User: How can a binder grip a surface where greasy methionine, leucine and valine side chains lie beside exposed backbone that needs hydrogen bonds? The target is an elongation factor EFTu/EF1A C-terminal domain-containing protein from Paenibacillus.

Target sequence: MLKLVAEVNFLPENEGGMTKDIFSGLMVSFNVNGELIMCKISLGEEDDKRVISKGEKHIVHIELPYGEVFKDLIVPNYVFNLNGGGRIIGKGIVLDI

Starting 71-residue minibinder: DIEREIERLIKEGDEAALEEIIEIARELGEDDYIKEIRAHLRQAEEAGDKEALKDIFAFVEFNLSDILERQ

Co-folded model of the target and the binder:
């Protein structure tokens, strides 16, 4: 389990992003050097279902159940894509571990 | 219909149900999504995570429903 804080921006639908609303607690893929690993993204410490607005920057918590194997790559200032539904749906940068 | 089938499979939540989900995704032409699911399953197996199907089905539920909404 790897836990981090990141700034993310989920792409609007017209840029290829999700059609559904994005909620705190969503499960998507974190792209590390082309490897897609499972992650959970939340706005806060509690499991709330608050909407994460697309096209805007958000500070989020990310949990990666199998991310420990990439701990040498996933460090502050690491730039990454988020994938879901078979496509890129967001972008981010690691702020803190 | 396809949405009800998927809801049933998610409730079943086992390996056989996941393979049926993958077959539905293949019929929809969602090969890249299948690669995502397979990658998550492989990573869980490599980690020895015997409880991984629960998280994989949570991933499937959100992402596949988005795919269907795009249709």
């Amino acid at each position: 389990m790897l836990k981090l804080v990141a700034e993310v921006n989920f792409l609007p639908e017209n840029e290829g992003g999700m059609t559904k609303d994005i909620f705190s607690g969503l499960m998507v893929s974190f792209n590390v050097n082309g490897e897609l690993i499972m992650c959970k993204i939340s706005l806060g410490e509690e499991d709330d279902k608050r909407v994460i607005s697309k096209g805007e920057k958000h500070i989020v918590h990310i949990e990666l159940p199998y991310g420990e194997v990439f701990k040498d790559l996933i460090v502050p200032n690491y730039v990454f894509n988020l994938n879901g539904g078979g496509r890129i749906i967001g972008k981010g940068i690691v702020l803190d571990i | 219909d396809i949405e009800r089938e998927i809801e049933r499979l998610i409730k079943e939540g086992d390996e056989a149900a996941l393979e049926e989900i993958i077959e539905i995704a293949r019929e929809l032409g969602e090969d890249d999504y299948i690669k995502e699911i397979r990658a998550h399953l492989r990573q869980a197996e490599e980690a020895g995570d015997k409880e991984a199907l629960k998280d994989i089905f949570a991933f499937v539920e959100f992402n596949l429903s988005d795919i269907l909404e795009r249709q």

Model: It has to cover the nonpolar patches while giving partners to the polar groups it buries. This binder approaches with helices 3 and 4. All structures and outcomes here are computed predictions, with no assay behind them.

User: The first round makes binder substitutions D14→T and F62→P. Loop residue D14 has no steady target contact; F62, in helix 4, touches target M18, L26 and V28. Is that a gain, a loss or neutral?

Model: A predicted gain, so this variant becomes the incumbent, the design that substitutions build on. T14 stays off the interface, and P62 touches only target L26. The reduced contact doesn't explain the gain, and neither substitution can be credited alone.

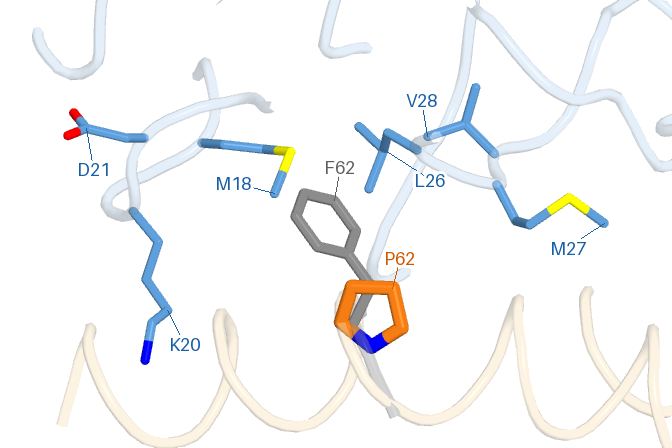
F62→P near target M18, L26 and V28, with the old side chain gray, the new one orange and target residues blue. Dashes in these pictures mark polar contacts in a single prediction; a bond that most other predictions lack is treated as absent in the text.

User: H40, in helix 3, hydrogen-bonds to target S29 and rests against I37 and M38. True or false: H40→Y binds less tightly than the incumbent?

Model: True, far less tightly in the prediction. Y40 still bonds to target S29 and adds backbone bonds to V28 and S29, but leaves I37. The larger ring probably fits poorly despite those bonds.

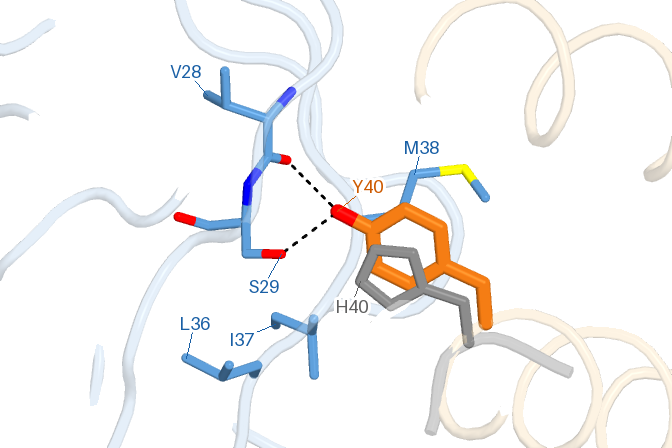
H40→Y beside target V28, S29, I37 and M38.

User: In helix 4, A58 grazes target M27 and P62 touches target L26. Is A58→K with P62→F a help, a hindrance or neither?

Model: A predicted hindrance. K58 hardly reaches the target, while F62 regains target M18 and V28. This hints that proline is preferable at 62, though the lysine could be responsible.

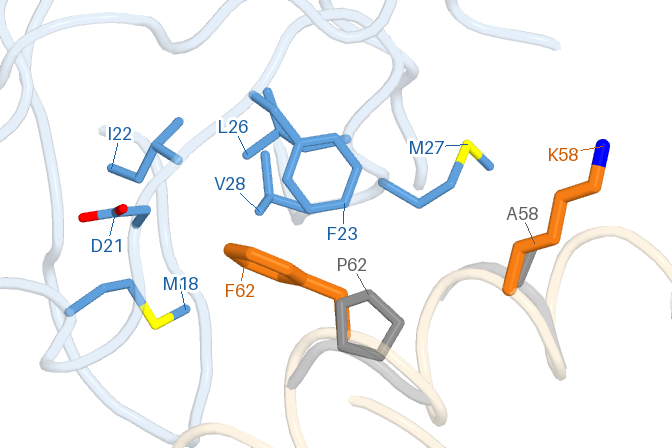
P62→F and A58→K near target M18, L26, M27 and V28.

User: Also in helix 4, A52 skims target Y66, and R70 lies against the like-charged target R87. What happens with A52→M plus R70→Y?

Model: Predicted binding gets much weaker. M52 finds no steady contact, Y70 touches target T19 and R87, and binder D66 loses its bond to the target K20 backbone. Either substitution could be at fault.

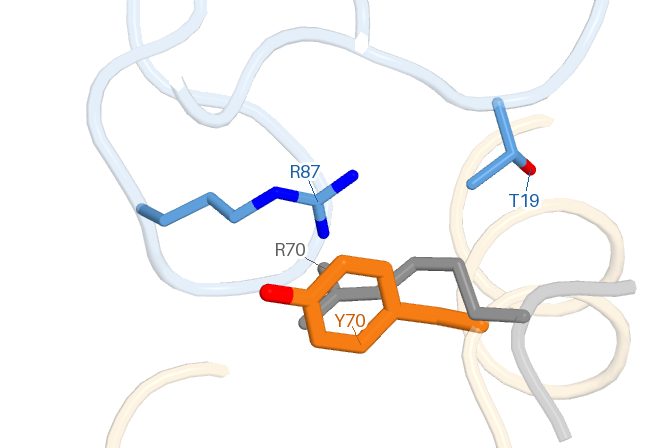
R70→Y beside target T19 and R87.

User: In helix 3, E36 touches target L36 and bonds to the G86 backbone, while A44 meets target Y66. Is binding gained or reduced with E36→R and A44→L?

Model: Reduced, as modelled. R36 keeps target L36 but lacks the backbone bond, and L44 shifts to target M38 and P65. Binder D32 and Y33 lose contact with the target's G85–G86 loop, so the added bulk may displace the helix.

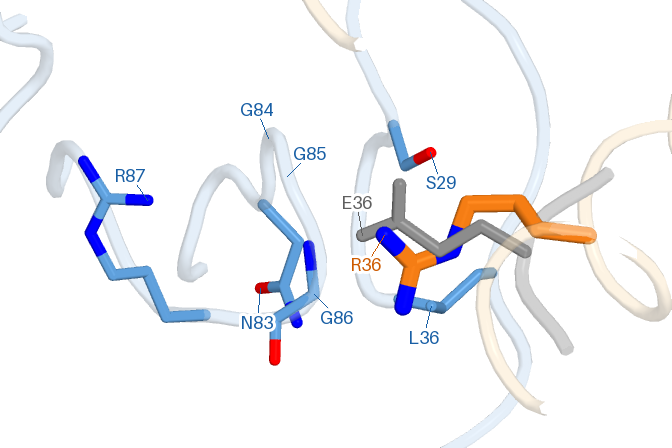
E36→R near target L36, G85 and G86.

User: Binder loop residue D49 leans on target Y66 and hydrogen-bonds to it. Label D49→W as gain, loss or neutral.

Model: A computed loss. W49 makes no lasting contact. Binder D55 picks up a bond to target Y66, but that apparently doesn't replace what the small polar residue offers.

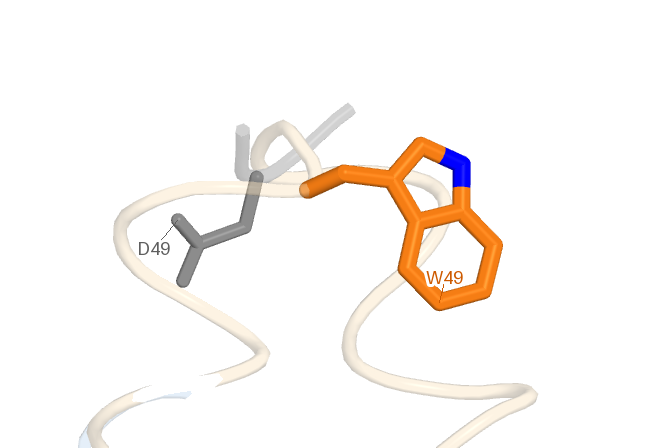
D49→W, with the old binder laid onto the new pose and no target residue close enough to draw.

User: E36→N replaces the glutamate that contacts target L36 and the G86 backbone. True or false: it binds less tightly?

Model: False; predicted binding is roughly equal, and the incumbent stays. N36 keeps target L36 and bonds to S29 instead of G86, so one polar contact may make up for another.

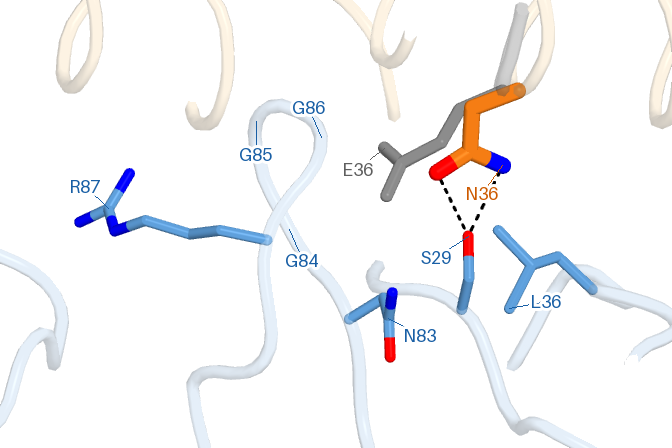
E36→N near target S29, L36 and G86.

User: What is your verdict on R70→Y alone, replacing the arginine beside target R87?

Model: A predicted hindrance. Y70 touches target T19 and R87, and binder D66 again loses its target K20 backbone bond, which may outweigh any relief of repulsion. The loss is larger with A52→M included, suggesting that methionine does harm too.

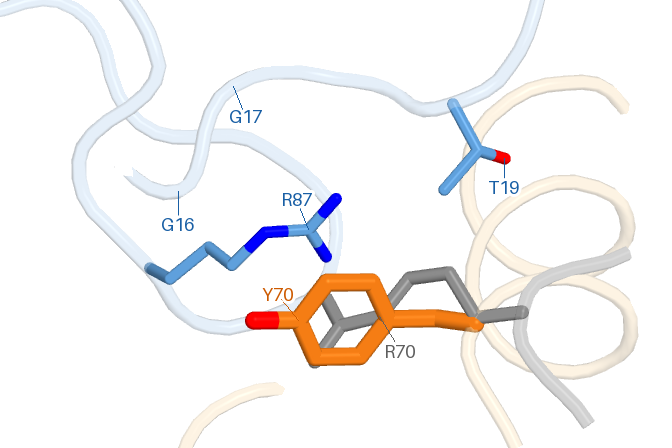
R70→Y near target G16, G17, T19 and R87.

User: E36 contacts target L36 and G86, and F59, in helix 4, covers target M27 and V28. What happens with E36→F and F59→A?

Model: Modelled binding weakens sharply. F36 meets target S29 and G85, A59 reaches only target M27, and binder N63 loses its bonds to the target M27 and G85 backbone. Lost packing and lost hydrogen bonds may both matter; the substitutions aren't separated.

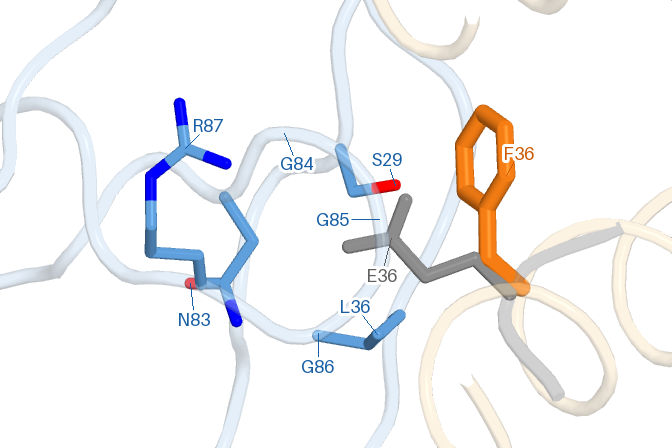
E36→F near target S29, L36 and G85.

User: Is binding gained or reduced with R70→M, another replacement for the arginine against target R87?

Model: Reduced, by prediction. Like tyrosine, M70 touches target T19 and R87. Both uncharged replacements fare worse than arginine, and the contacts don't clearly explain why.

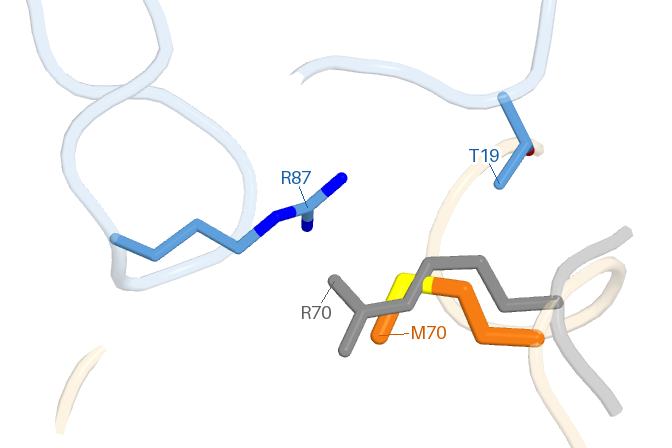
R70→M beside target T19 and R87.

User: A52 only brushes target Y66. Label A52→V as gain, loss or neutral.

Model: A large predicted loss. V52 also just brushes target Y66, so the contacts offer little explanation. Together with the methionine result, it suggests this position has little room for anything larger than alanine.

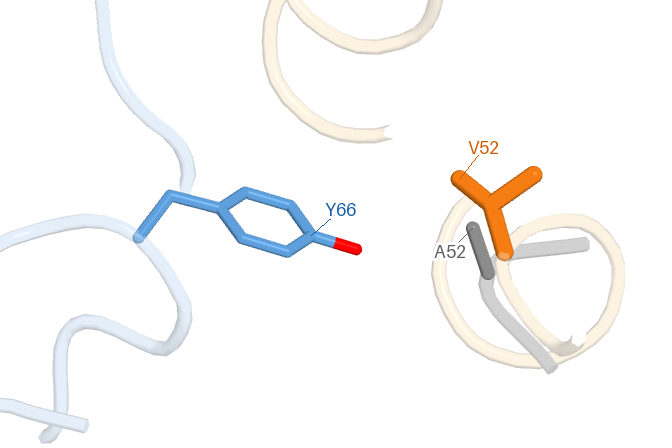
A52→V near target Y66.

User: Q43, in helix 3, bonds to the target L36 backbone and touches I37. True or false: Q43→P binds less tightly?

Model: True, as computed. P43 trades those contacts for target Y66, while binder A47 and D49 stop resting against that ring. Proline cannot donate a hydrogen bond and may also distort the helix.

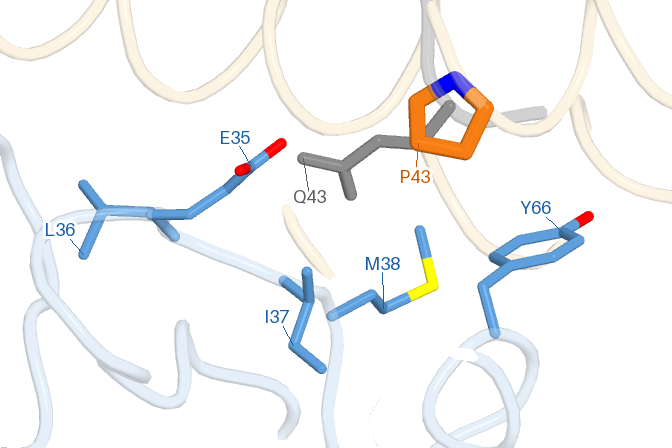
Q43→P near target L36, I37 and Y66.

User: H40 contacts target S29, I37 and M38. D66, in helix 4, touches target M18 and T19, bonds to the T19 and K20 backbone, and forms a salt bridge with R87. Does H40→Y with D66→T help or hinder?

Model: It is predicted to hinder. Y40 retains histidine's partners, while T66 keeps only the packing against target M18 and T19. Since H40→Y alone is very costly, the loss can't be pinned on threonine.

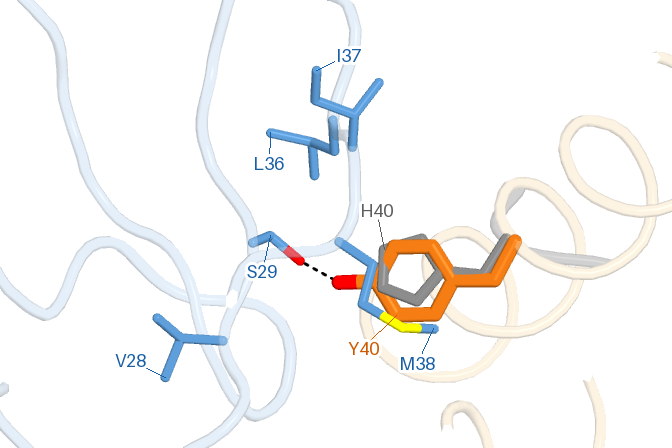
H40→Y beside target S29, I37 and M38.

User: E69, near the end of helix 4, lies against target T19 and K20. What happens with E69→A?

Model: Predicted binding improves, and this becomes the incumbent. A69 keeps the same partners, and binder A58 now meets target M27. Alanine favors helices and may supply the contact without the cost of confining a flexible, charged side chain.

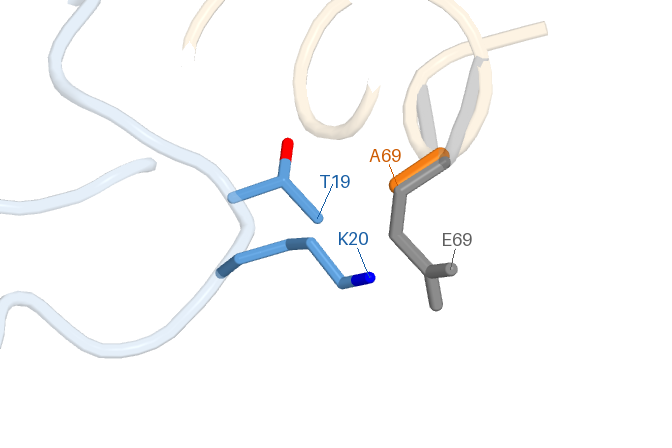
E69→A beside target T19 and K20.

User: Is binding gained or reduced with H40→L, replacing the histidine that bonds to target S29 and touches I37 and M38?

Model: Greatly reduced, in the prediction. L40 keeps the nonpolar contacts but cannot bond to target S29. Binder E36 and Q43 also lose bonds to target S29 and E35, respectively. Packing alone seems insufficient here.

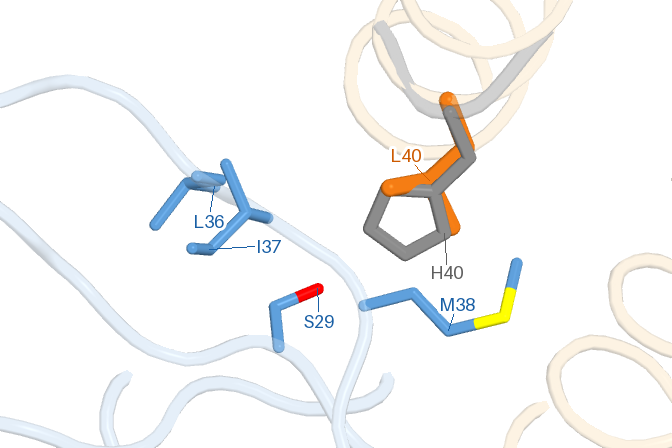
H40→L beside target S29, I37 and M38.

User: Y33, in helix 3, sits against target G85. Label Y33→F as gain, loss or neutral.

Model: A computed gain, carried into the incumbent. F33 stays on target G85, binder E36 gains a bond to that glycine's backbone, and binder Q43 reaches target Y66. Removing the hydroxyl may let the ring settle better against the loop.

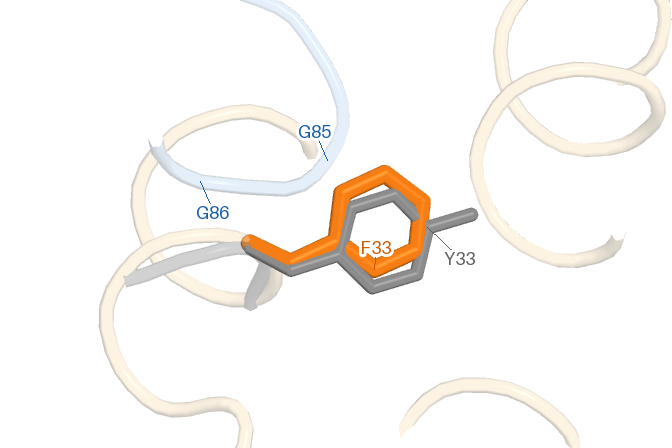
Y33→F beside target G85 and G86.

User: A39, in helix 3, scarcely reaches target L36. True or false: A39→Q binds less tightly?

Model: False; expected binding is about equal, so alanine stays. Q39 bonds to the target L36 backbone, but binder E36 loses its target G85 bond and binder I56 leaves target M38. These changes may cancel.

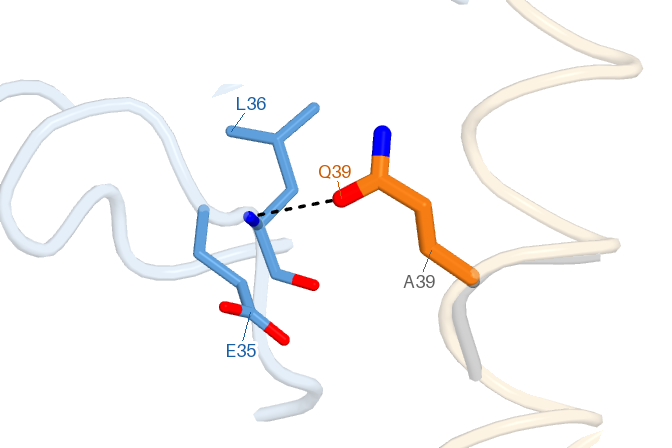
A39→Q near target E35 and L36.

User: F33 touches target G85. H40 lies against target I37 and M38, bonding to S29 and the M38 backbone. Your verdict on F33→L with H40→F?

Model: A predicted hindrance. Both new residues keep the packing, but F40 makes no hydrogen bonds. That fits a preference for histidine, though L33 may share the blame.

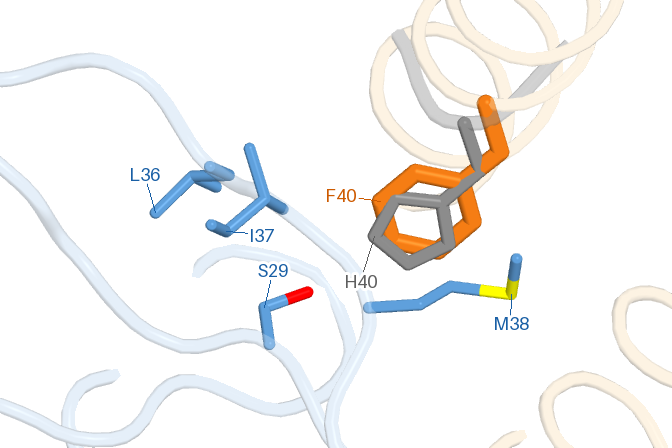
H40→F beside target S29, I37 and M38.

User: D55, in helix 4, rests on target M38. What happens with D55→P?

Model: Predicted binding is roughly unchanged, and the incumbent stays. P55 also rests on target M38, suggesting that this contact doesn't need a charge.

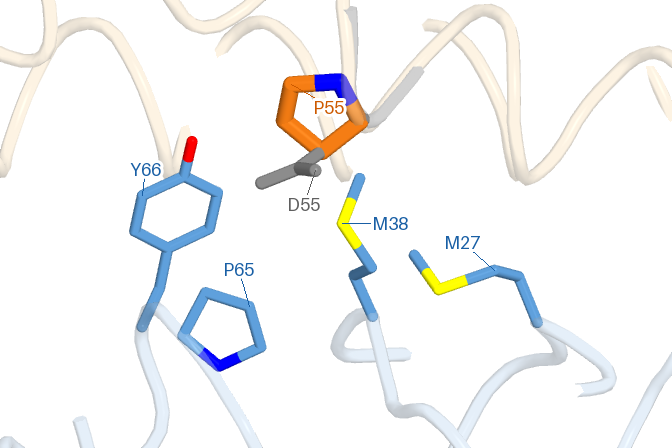
D55→P near target M27, M38, P65 and Y66.

User: Which design is best overall?

Model: The one carrying D14→T, Y33→F, F62→P and E69→A. It is predicted to bind far better than the start, with a confidently modelled interface.

Final sequence: DIEREIERLIKEGTEAALEEIIEIARELGEDDFIKEIRAHLRQAEEAGDKEALKDIFAFVEPNLSDILARQ

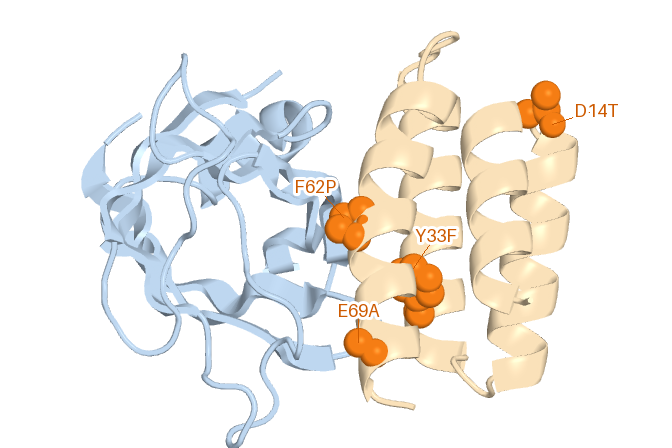
The whole final complex, with the target pale blue, the binder pale orange and side chains that differ from the start as orange spheres.

User: What does this target want from a binder?

Model: In helix 3, the predictions favor H40, compact and able to hydrogen-bond, against target S29, I37 and M38. They also favor Q43 bonding to the target L36 backbone, F33 over target G85, and glutamate or asparagine at binder position 36. Near target Y66, they prefer polar D49 and small A52.

In helix 4, the favored design has F59 covering target M27 and V28, with binder N63 and D66 bonding to exposed backbone, though none is tested alone. Alanine suits position 69, and arginine suits 70 despite the neighboring positive charge. Support for P62 comes only from paired substitutions.

The predictions argue against tyrosine or nonpolar residues at 40, proline at 43, bulk at 49 or 52, and tyrosine or methionine at 70. Overall, they favor keeping the polar anchors and trimming side chains at the interface's edges.